Mutations in a nanobody directed at the phosphocarrier protein HPr

The binder covers a largely helical face of HPr, a phosphocarrier protein from a gammaproteobacterium. Two helices and the loops beside them, including the C-terminal tail, present nonpolar side chains interspersed with charged ones. All structures and binding outcomes described here are model outputs, not measurements.

The target sequence is: MSEPMVIRHCCKIVNNHGLHTRSAAAIVELAKRFQCSIVLSSDKGESDATDMLRLMLLEASIDKEICIEASGEGAKEAVIAMTELIETGFGE

The starting nanobody sequence is: EVQLVESGGGLVQAGGSLRLSCVASGISLKNRLLAWYRQPPGNERDWVATIIKTVPIYADSVKGRFTVSRDNAKNTLYLQMNSLEPEDTATYYCWDFQNMIWGQGTLVTVSS

In silico complex, binder last:
């Protein structure tokens, strides 16, 4: 098997409440629609983008950096979509 | 009051096309996680497509035939449905994940 191509991008949390229950749920819903592996990380650790509880443990508050890594089919699109969700403040 | 109103459904022959609209009031659809779902008669709601800003994602059953888009100036979410098949018969709903609300639905019937 060839080594997977990993696409990585980091951005900042822009909404006042940061990564909380509703915004984490939005991440999970978006991630479920892609066929690729997506991992989010912060200075507190990392989480698969489909793991609601571990996402909240990233403790990403406003102005904190969060990084997106994706690999597999559609990884580039996944990173773009996840970046859009974060940079729009999860619709807040 | 926040409302989503779907329209554009109707009766169409197989192979035909329809464009569904979902007009929002009380909220702006800009930068929101929005989706189309459908409920075939006697079945549960199935996911069809999702869009945030620019990147659309589709269920395998509709890829290449359906296109989701958003017009922020009109506060409207669209679903362009081409090459319709009888199995596409369903009530179609738009969904705003952030407010967790459904529209009232618009019925699409595809006859053979």
């Amino acid at each position: 098997m060839s080594e997977p191509m990993v696409i990585r991008h980091c951005c900042k949390i822009v909404n006042n409440h940061g990564l909380h229950t509703r915004s984490a749920a939005a991440i999970v819903e978006l991630a479920k629609r892609f066929q690729c592996s997506i991992v989010l990380s912060s200075d507190k650790g990392e989480s698969d983008a489909t793991d609601m509880l571990r996402l909240m443990l990233l403790e990403a508050s406003i102005d904190k950096e969060i990084c997106i890594e994706a690999s597999g089919e559609g990884a580039k699109e996944a990173v773009i979509a996840m970046t859009e969700l974060i940079e729009t403040g999860f619709g807040e | 009051e926040v409302q989503l109103v779907e329209s554009g459904g109707g009766l169409v022959q197989a192979g035909g096309s329809l464009r569904l609209s979902c007009v929002a009031s009380g909220i702006s659809l800009k930068n929101r996680l929005l989706a189309w779902y459908r409920q075939p008669p006697g079945n549960e709601r199935d996911w069809v497509a999702t869009i945030i800003k620019t990147v659309p994602i589709y269920a395998d059953s509709v890829k290449g035939r359906f296109t989701v888009s958003r017009d922020n100036a009109k506060n409207t979410l669209y679903l362009q449905m081409n090459s319709l098949e009888p199995e596409d018969t369903a009530t179609y709903y738009c969904w705003d994940f952030q407010n967790m609300i459904w529209g009232q639905g618009t019925l699409v019937t595809v006859s053979s």

Residues are numbered sequentially along each chain, not by an antibody scheme. Each candidate is made from, and compared with, the template, meaning the best design so far.

The first candidate has leucine in place of Asn31 and valine in place of Leu33 in CDR1, with asparagine in place of Ile52 in CDR2. Asn31 rests on the target's Thr88, Leu33 on its Ala26 and Glu29, and Ile52 on its Leu30, Ala81, Glu84 and Leu85. Under these mutations, predicted affinity moves downward. No reliable pose emerges; a polar amide may suit the mostly nonpolar patch under position 52 poorly, though its effect is not isolated.

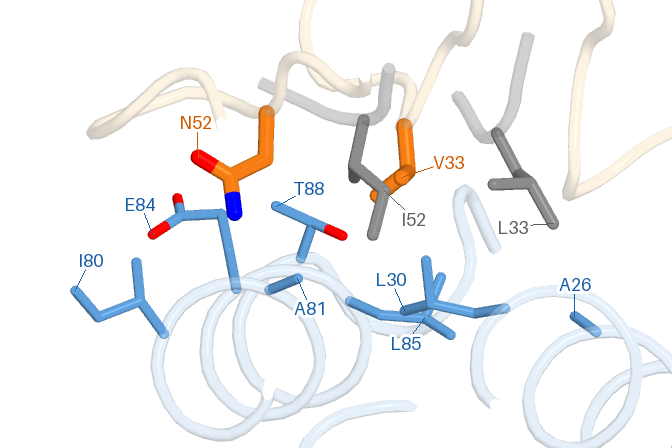
Asparagine at binder position 52 and valine at 33 near the target's Ala26, Leu30 and Leu85, with old side chains gray, new ones orange and target residues blue. Here and below, any dashes link polar atoms that lie close in one sampled model; the discussion ignores those that don't recur across predictions.

The next candidate has arginine in place of Lys53 and valine in place of Thr54. Both original CDR2 residues make backbone hydrogen bonds to the target's Glu84, and Thr54 also bonds through its side chain. This variant's computed affinity appears lower than the template's. Its placement is uncertain, but valine lacks the hydroxyl that threonine offers the carboxylate, a plausible cost.

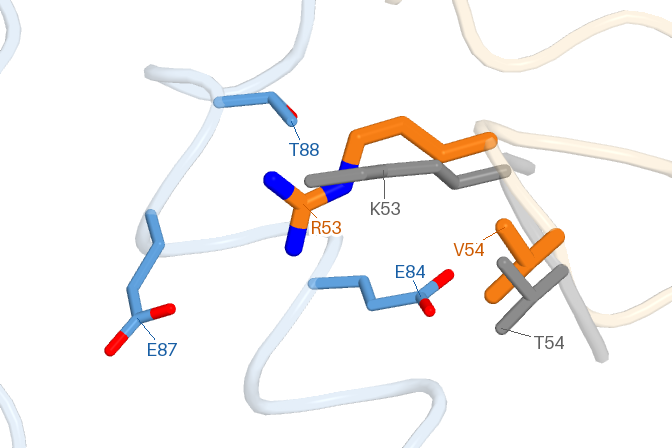
Arginine at binder position 53 and valine at 54 beside the target's Glu84, Glu87 and Thr88.

Threonine in place of Ser28 is paired with glutamate in place of Gln98. Ser28 has no steady target contact, whereas Gln98, in CDR3, makes a backbone hydrogen bond to the target's Arg22 and both touches Phe90 and bonds to its backbone. In the model, the candidate performs worse than the template. It has no dependable pose. Glutamate cannot donate a hydrogen bond as glutamine does, and may be repelled by the target's nearby Glu92.

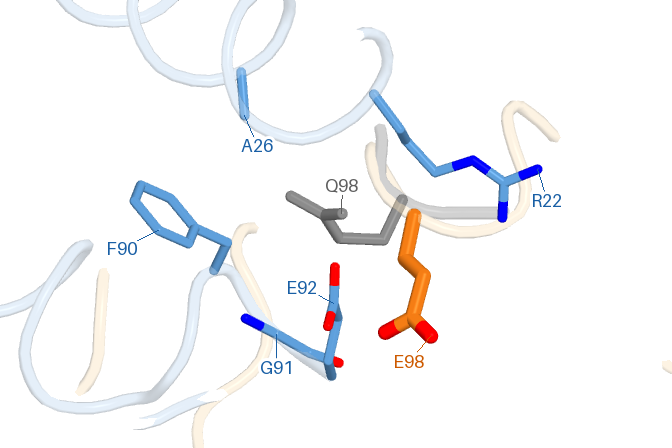
Glutamate at binder position 98 near the target's Arg22, Phe90 and Glu92.

Tyrosine in place of Gln98, on its own, alters the same contacts with the target's Arg22 and Phe90. Predicted binding improves, and this candidate becomes the template. Tyr98 gives up Phe90 but keeps the backbone bond and lies against Arg22, Gly91 and Glu92, while the binder's Arg32 gains a hydrogen bond to the Gly91 backbone. The broad ring probably helps by bridging the target's helix and tail.

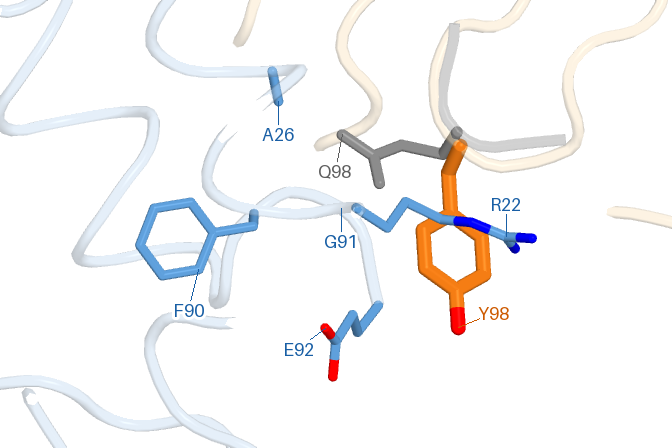
Tyrosine at binder position 98 among the target's Arg22, Phe90, Gly91 and Glu92.

Threonine in place of Tyr98 exchanges that ring, with its contacts to the target's Arg22, Gly91 and Glu92, for a small polar group. Modelled binding to the target drops. Only the backbone bond to Arg22 survives, which suggests that the ring's packing supplies the advantage.

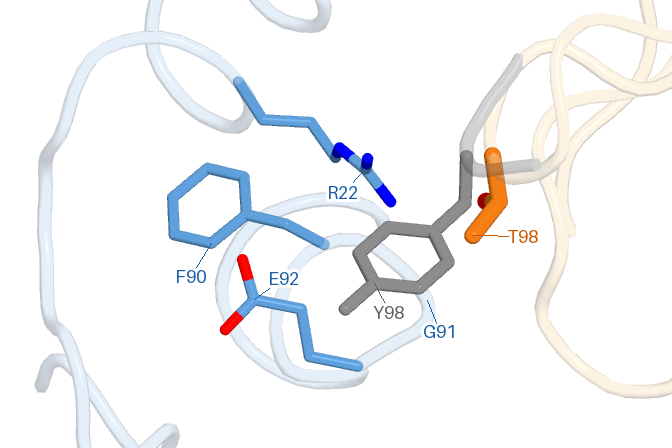
Threonine at binder position 98 near the target's Arg22, Gly91 and Glu92.

Another candidate combines isoleucine in place of Thr54, arginine in place of Ile57 and glycine in place of Tyr98. The original residues engage the target's Glu84, Phe34 and Arg22 with the tail, respectively. The prediction classes this mutant as strongly affinity-reducing. No pose is trustworthy, and the loss of the hydroxyl, the loss of the ring and a new positive charge near the target's Arg33 could all contribute.

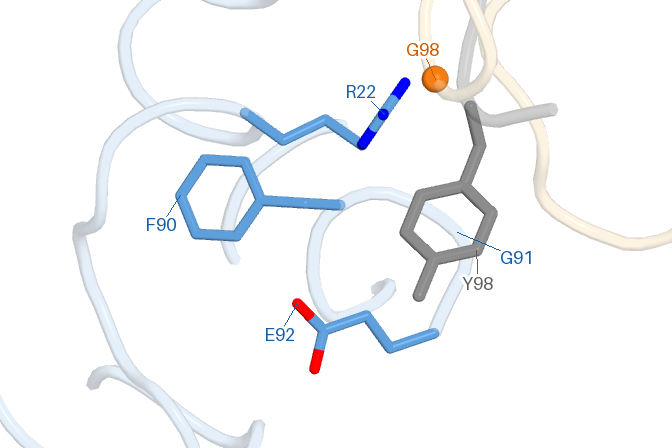
Glycine at binder position 98 near the target's Arg22, Gly91 and Glu92.

Aspartate in place of Leu33 changes a residue that, in this template, leans on the target's Ala26. Under this mutation, predicted affinity moves sharply downward. The model cannot place the binder with assurance. A carboxylate here would probably shed water to face nonpolar surface, close to the like charge of the target's Glu29.

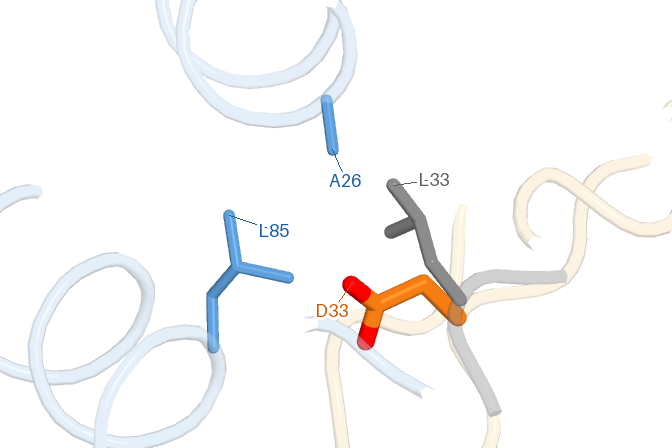
Aspartate at binder position 33, overlaid on the template's pose, near the target's Ala26 and Leu85.

Lysine in place of Arg32, methionine in place of Leu33 and valine in place of Ile57 come together. The outgoing residues bond to the target's Gly91 backbone, touch Ala26 and touch Phe34, respectively. The candidate's computed affinity appears much higher, and it becomes the template. Lys32 rests on Gly91, Met33 reaches Glu29, Leu30 and Leu85, and Val57 meets Arg33 as well as Phe34. The binder's Val55 gains the target's Glu77, while its Ile52 loses Ala81. Flexible methionine spanning both helices is an attractive explanation, but the credit belongs to the set.

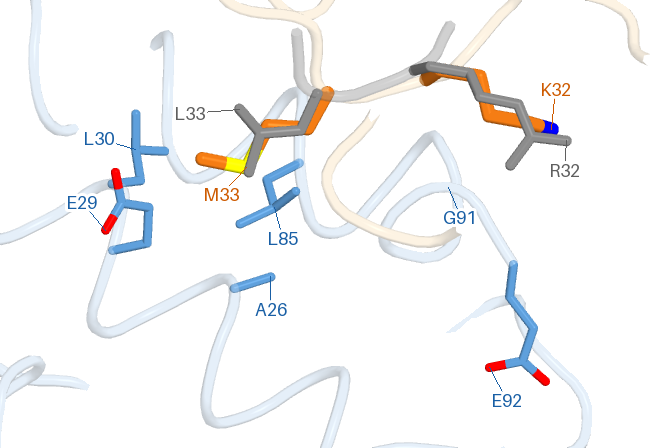
Methionine at binder position 33 and lysine at 32 with the target's Glu29, Leu30, Leu85 and Gly91.

Valine in place of Ile52 is combined with glycine in place of Lys53. Ile52 now covers the target's Leu30, Glu84, Leu85 and Thr88, and Lys53 touches Glu84 and Thr88 besides its backbone bond. In the model, the candidate performs on par with the template, which is retained. Val52 keeps all but Thr88, Gly53 only grazes the target, and the binder's Thr54 loses its side-chain bond to Glu84. Val55 trades the target's Glu77 for Glu84, and Val57 leaves Arg33. The contacts do not explain why these losses cost so little.

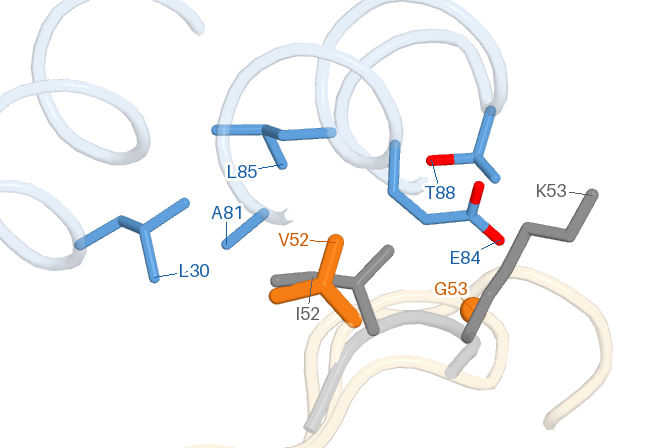
Valine at binder position 52 and glycine at 53 facing the target's Leu30, Glu84, Leu85 and Thr88.

The following candidate has tyrosine in place of Ile52, over that same patch, and tyrosine in place of Phe97, which sits on the target's Ala25, Ala26 and Glu29. Predicted binding worsens greatly. No convincing pose results. A ring may be too large at position 52, or the added hydroxyl poorly accommodated at 97.

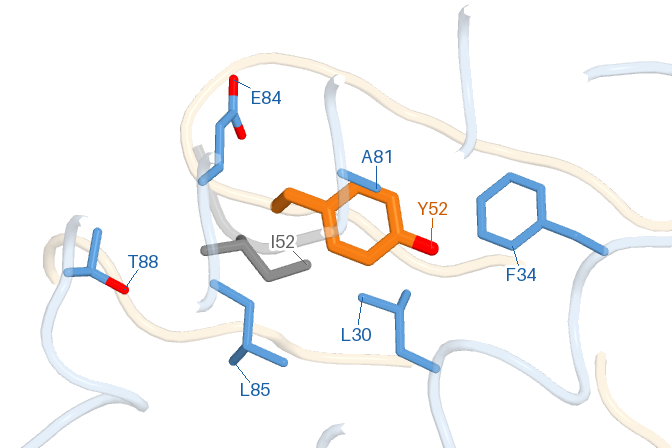
Tyrosine at binder position 52 near the target's Leu30, Phe34, Ala81 and Leu85.

Valine in place of Ile52, again over the target's Leu30, Glu84, Leu85 and Thr88, is next joined by aspartate in place of Asn99, a CDR3 residue with no steady target contact. Modelled binding rises, and both mutations enter the template. Val52 touches only Glu84 and Leu85, and Asp99 makes no lasting contact. The binder's Lys32 gains a hydrogen bond to the target's Gly91 backbone, while its Lys53 leaves Thr88. The new bond may help, but the contacts do not show which mutation is responsible.

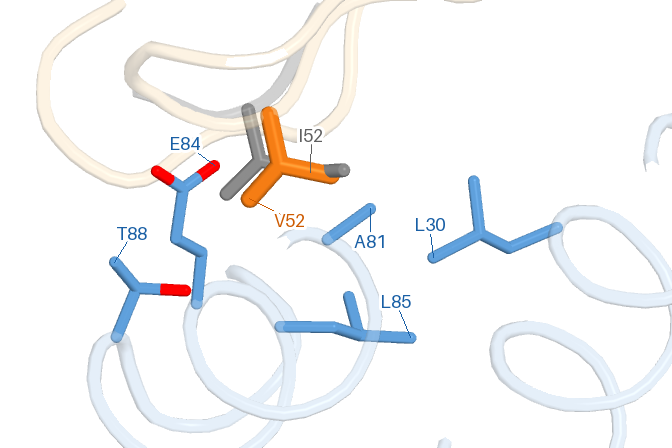
Valine at binder position 52 near the target's Leu30, Glu84 and Leu85.

A further candidate carries leucine in place of Asn31, asparagine in place of Lys32 and glycine in place of Val55. The template residues contact the target's Thr88, Gly91, and Glu77 with Ile80, respectively. The prediction classes this mutant as strongly affinity-reducing. Its pose is unresolved; asparagine may fall short of the tail, and glycine leaves no side chain to cover Ile80.

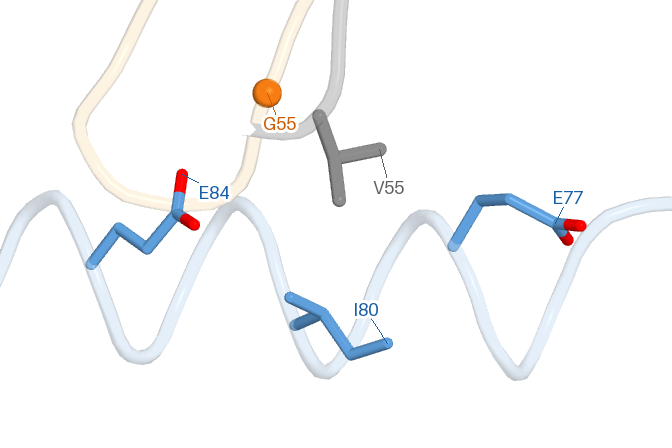
Glycine at binder position 55, overlaid on the template's pose, near the target's Glu77, Ile80 and Glu84.

Threonine in place of Lys32 alters only the residue that touches the target's Gly91 and bonds to its backbone. Under this mutation, predicted affinity moves downward. Thr32 holds no steady contact, and the binder's framework residue Tyr37 loses its hydrogen bond to the target's Glu29. Threonine is probably too short to bond to the tail.

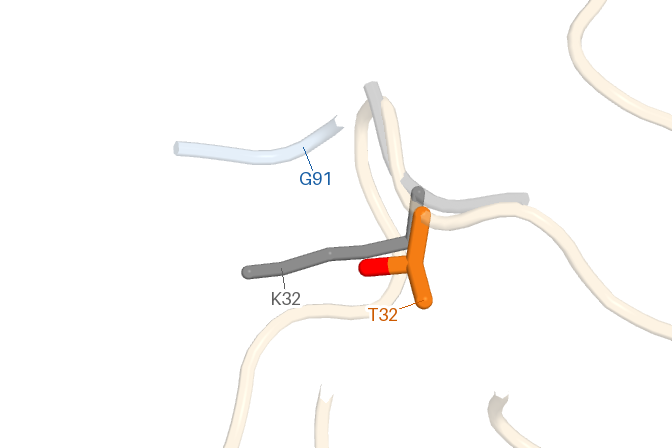
Threonine at binder position 32 near the target's Gly91.

Tyrosine in place of Lys32 accompanies histidine in place of Lys53, changing the residues bonded to the target's Gly91 and Glu84. The variant's computed affinity appears far lower than the template's. Tyr32 lies on Thr88 and Gly91 without the hydrogen bond, and His53 touches Glu84 and Thr88, bonding to Glu84 through its side chain instead of its backbone. Val55 gains the target's Ala81 and Glu84, but Asn31 loses Thr88, Met33 loses Leu85 and Tyr37 loses a bond to Arg33. The rings may unsettle neighboring contacts, and losing both positive charges near acidic surface may add to the cost.

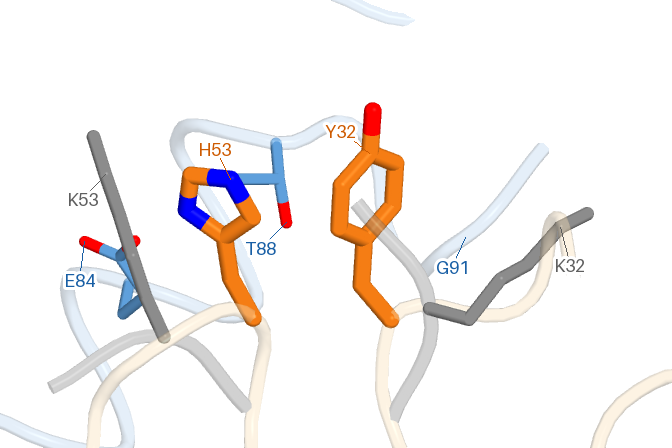
Tyrosine at binder position 32 and histidine at 53 with the target's Glu84, Thr88 and Gly91.

Glycine in place of Thr54, tyrosine in place of Val55 and arginine in place of Tyr98 are introduced together. The original residues engage the target's Glu84, its Glu77 and Ile80, and its Arg22 and tail, respectively. In the model, the candidate performs much worse than the template. No pose is well supported. Repulsion between Arg98 and the target's Arg22 is one possible cause, alongside the missing hydroxyl and added bulk in CDR2.

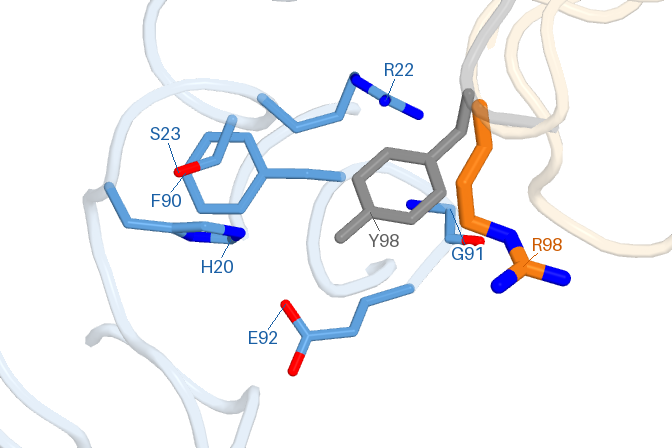
Arginine at binder position 98, overlaid on the template's pose, near the target's His20, Arg22 and Glu92.

Serine in place of Val52, which touches the target's Glu84 and Leu85, comes with glutamine in place of Tyr98, which spans Arg22 and the tail. Predicted binding worsens markedly. The arrangement of the complex is uncertain. The return to glutamine undoes an earlier gain, and serine probably covers Leu85 poorly.

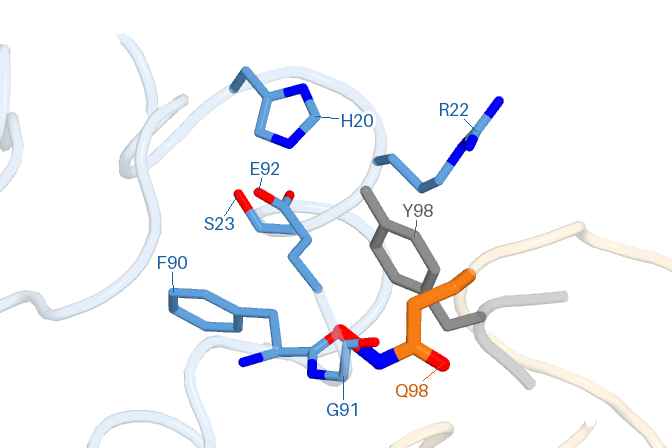
Glutamine at binder position 98 near the target's Arg22, Phe90, Gly91 and Glu92.

Aspartate in place of Val57 is combined with leucine in place of Phe97 and isoleucine in place of Tyr98. Val57 contacts the target's Arg33 and Phe34, Phe97 its Ala25, Ala26 and Glu29, and Tyr98 its Arg22 and tail. Modelled binding drops steeply. The binder finds no reliable position, perhaps because both CDR3 rings are gone and a charge now lies next to Phe34.

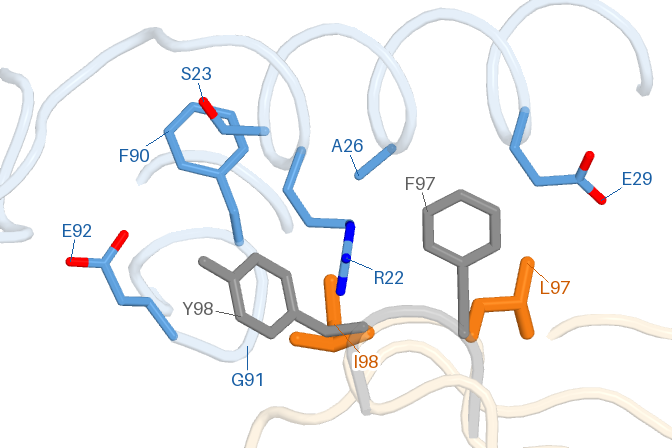
Isoleucine at binder position 98 and leucine at 97, overlaid on the template's pose, near the target's Arg22, Ala26 and Glu29.

The best design overall carries Lys32, Met33, Val52, Val57, Tyr98 and Asp99. It is predicted to bind far better than the starting nanobody, with a confidently modelled interface.

Its sequence is: EVQLVESGGGLVQAGGSLRLSCVASGISLKNKMLAWYRQPPGNERDWVATIVKTVPVYADSVKGRFTVSRDNAKNTLYLQMNSLEPEDTATYYCWDFYDMIWGQGTLVTVSS

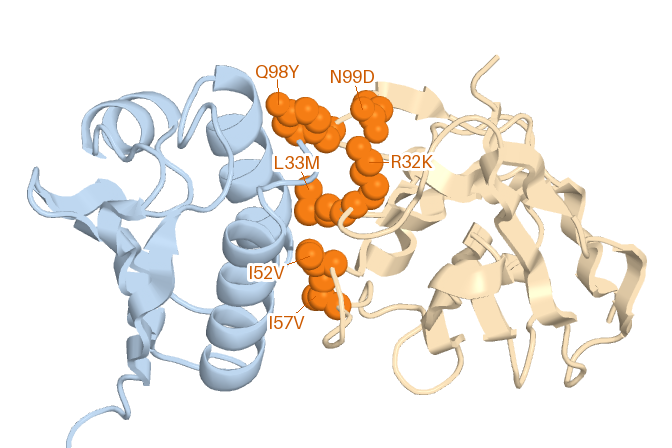
The final complex, with the target pale blue, the binder pale orange and side chains that differ from the start as orange spheres.

The predictions favor a nonpolar center, with methionine at binder position 33 across the target's Ala26, Leu30 and Leu85, and compact aliphatic residues at 52, 55 and 57 over Leu85, Ile80 and Phe34. In CDR3, they favor tyrosine at 98 between the target's Arg22 and its tail. At 32, they favor a long donor such as lysine that reaches the Gly91 backbone. The best design also retains Phe97 on the target's Ala25 and Ala26, Lys53 and Thr54 bonded to Glu84, and framework Tyr37 and Trp47 against Glu29 and Arg33, though no candidate tests these individually.

The clearest changes to avoid, each modelled alone, are aspartate at binder position 33 and threonine at 32 or 98. Candidates with several mutations suggest, less firmly, that the predictions also disfavor polar or bulky residues at 52, charges at 57 and any replacement of the rings at 97 and 98.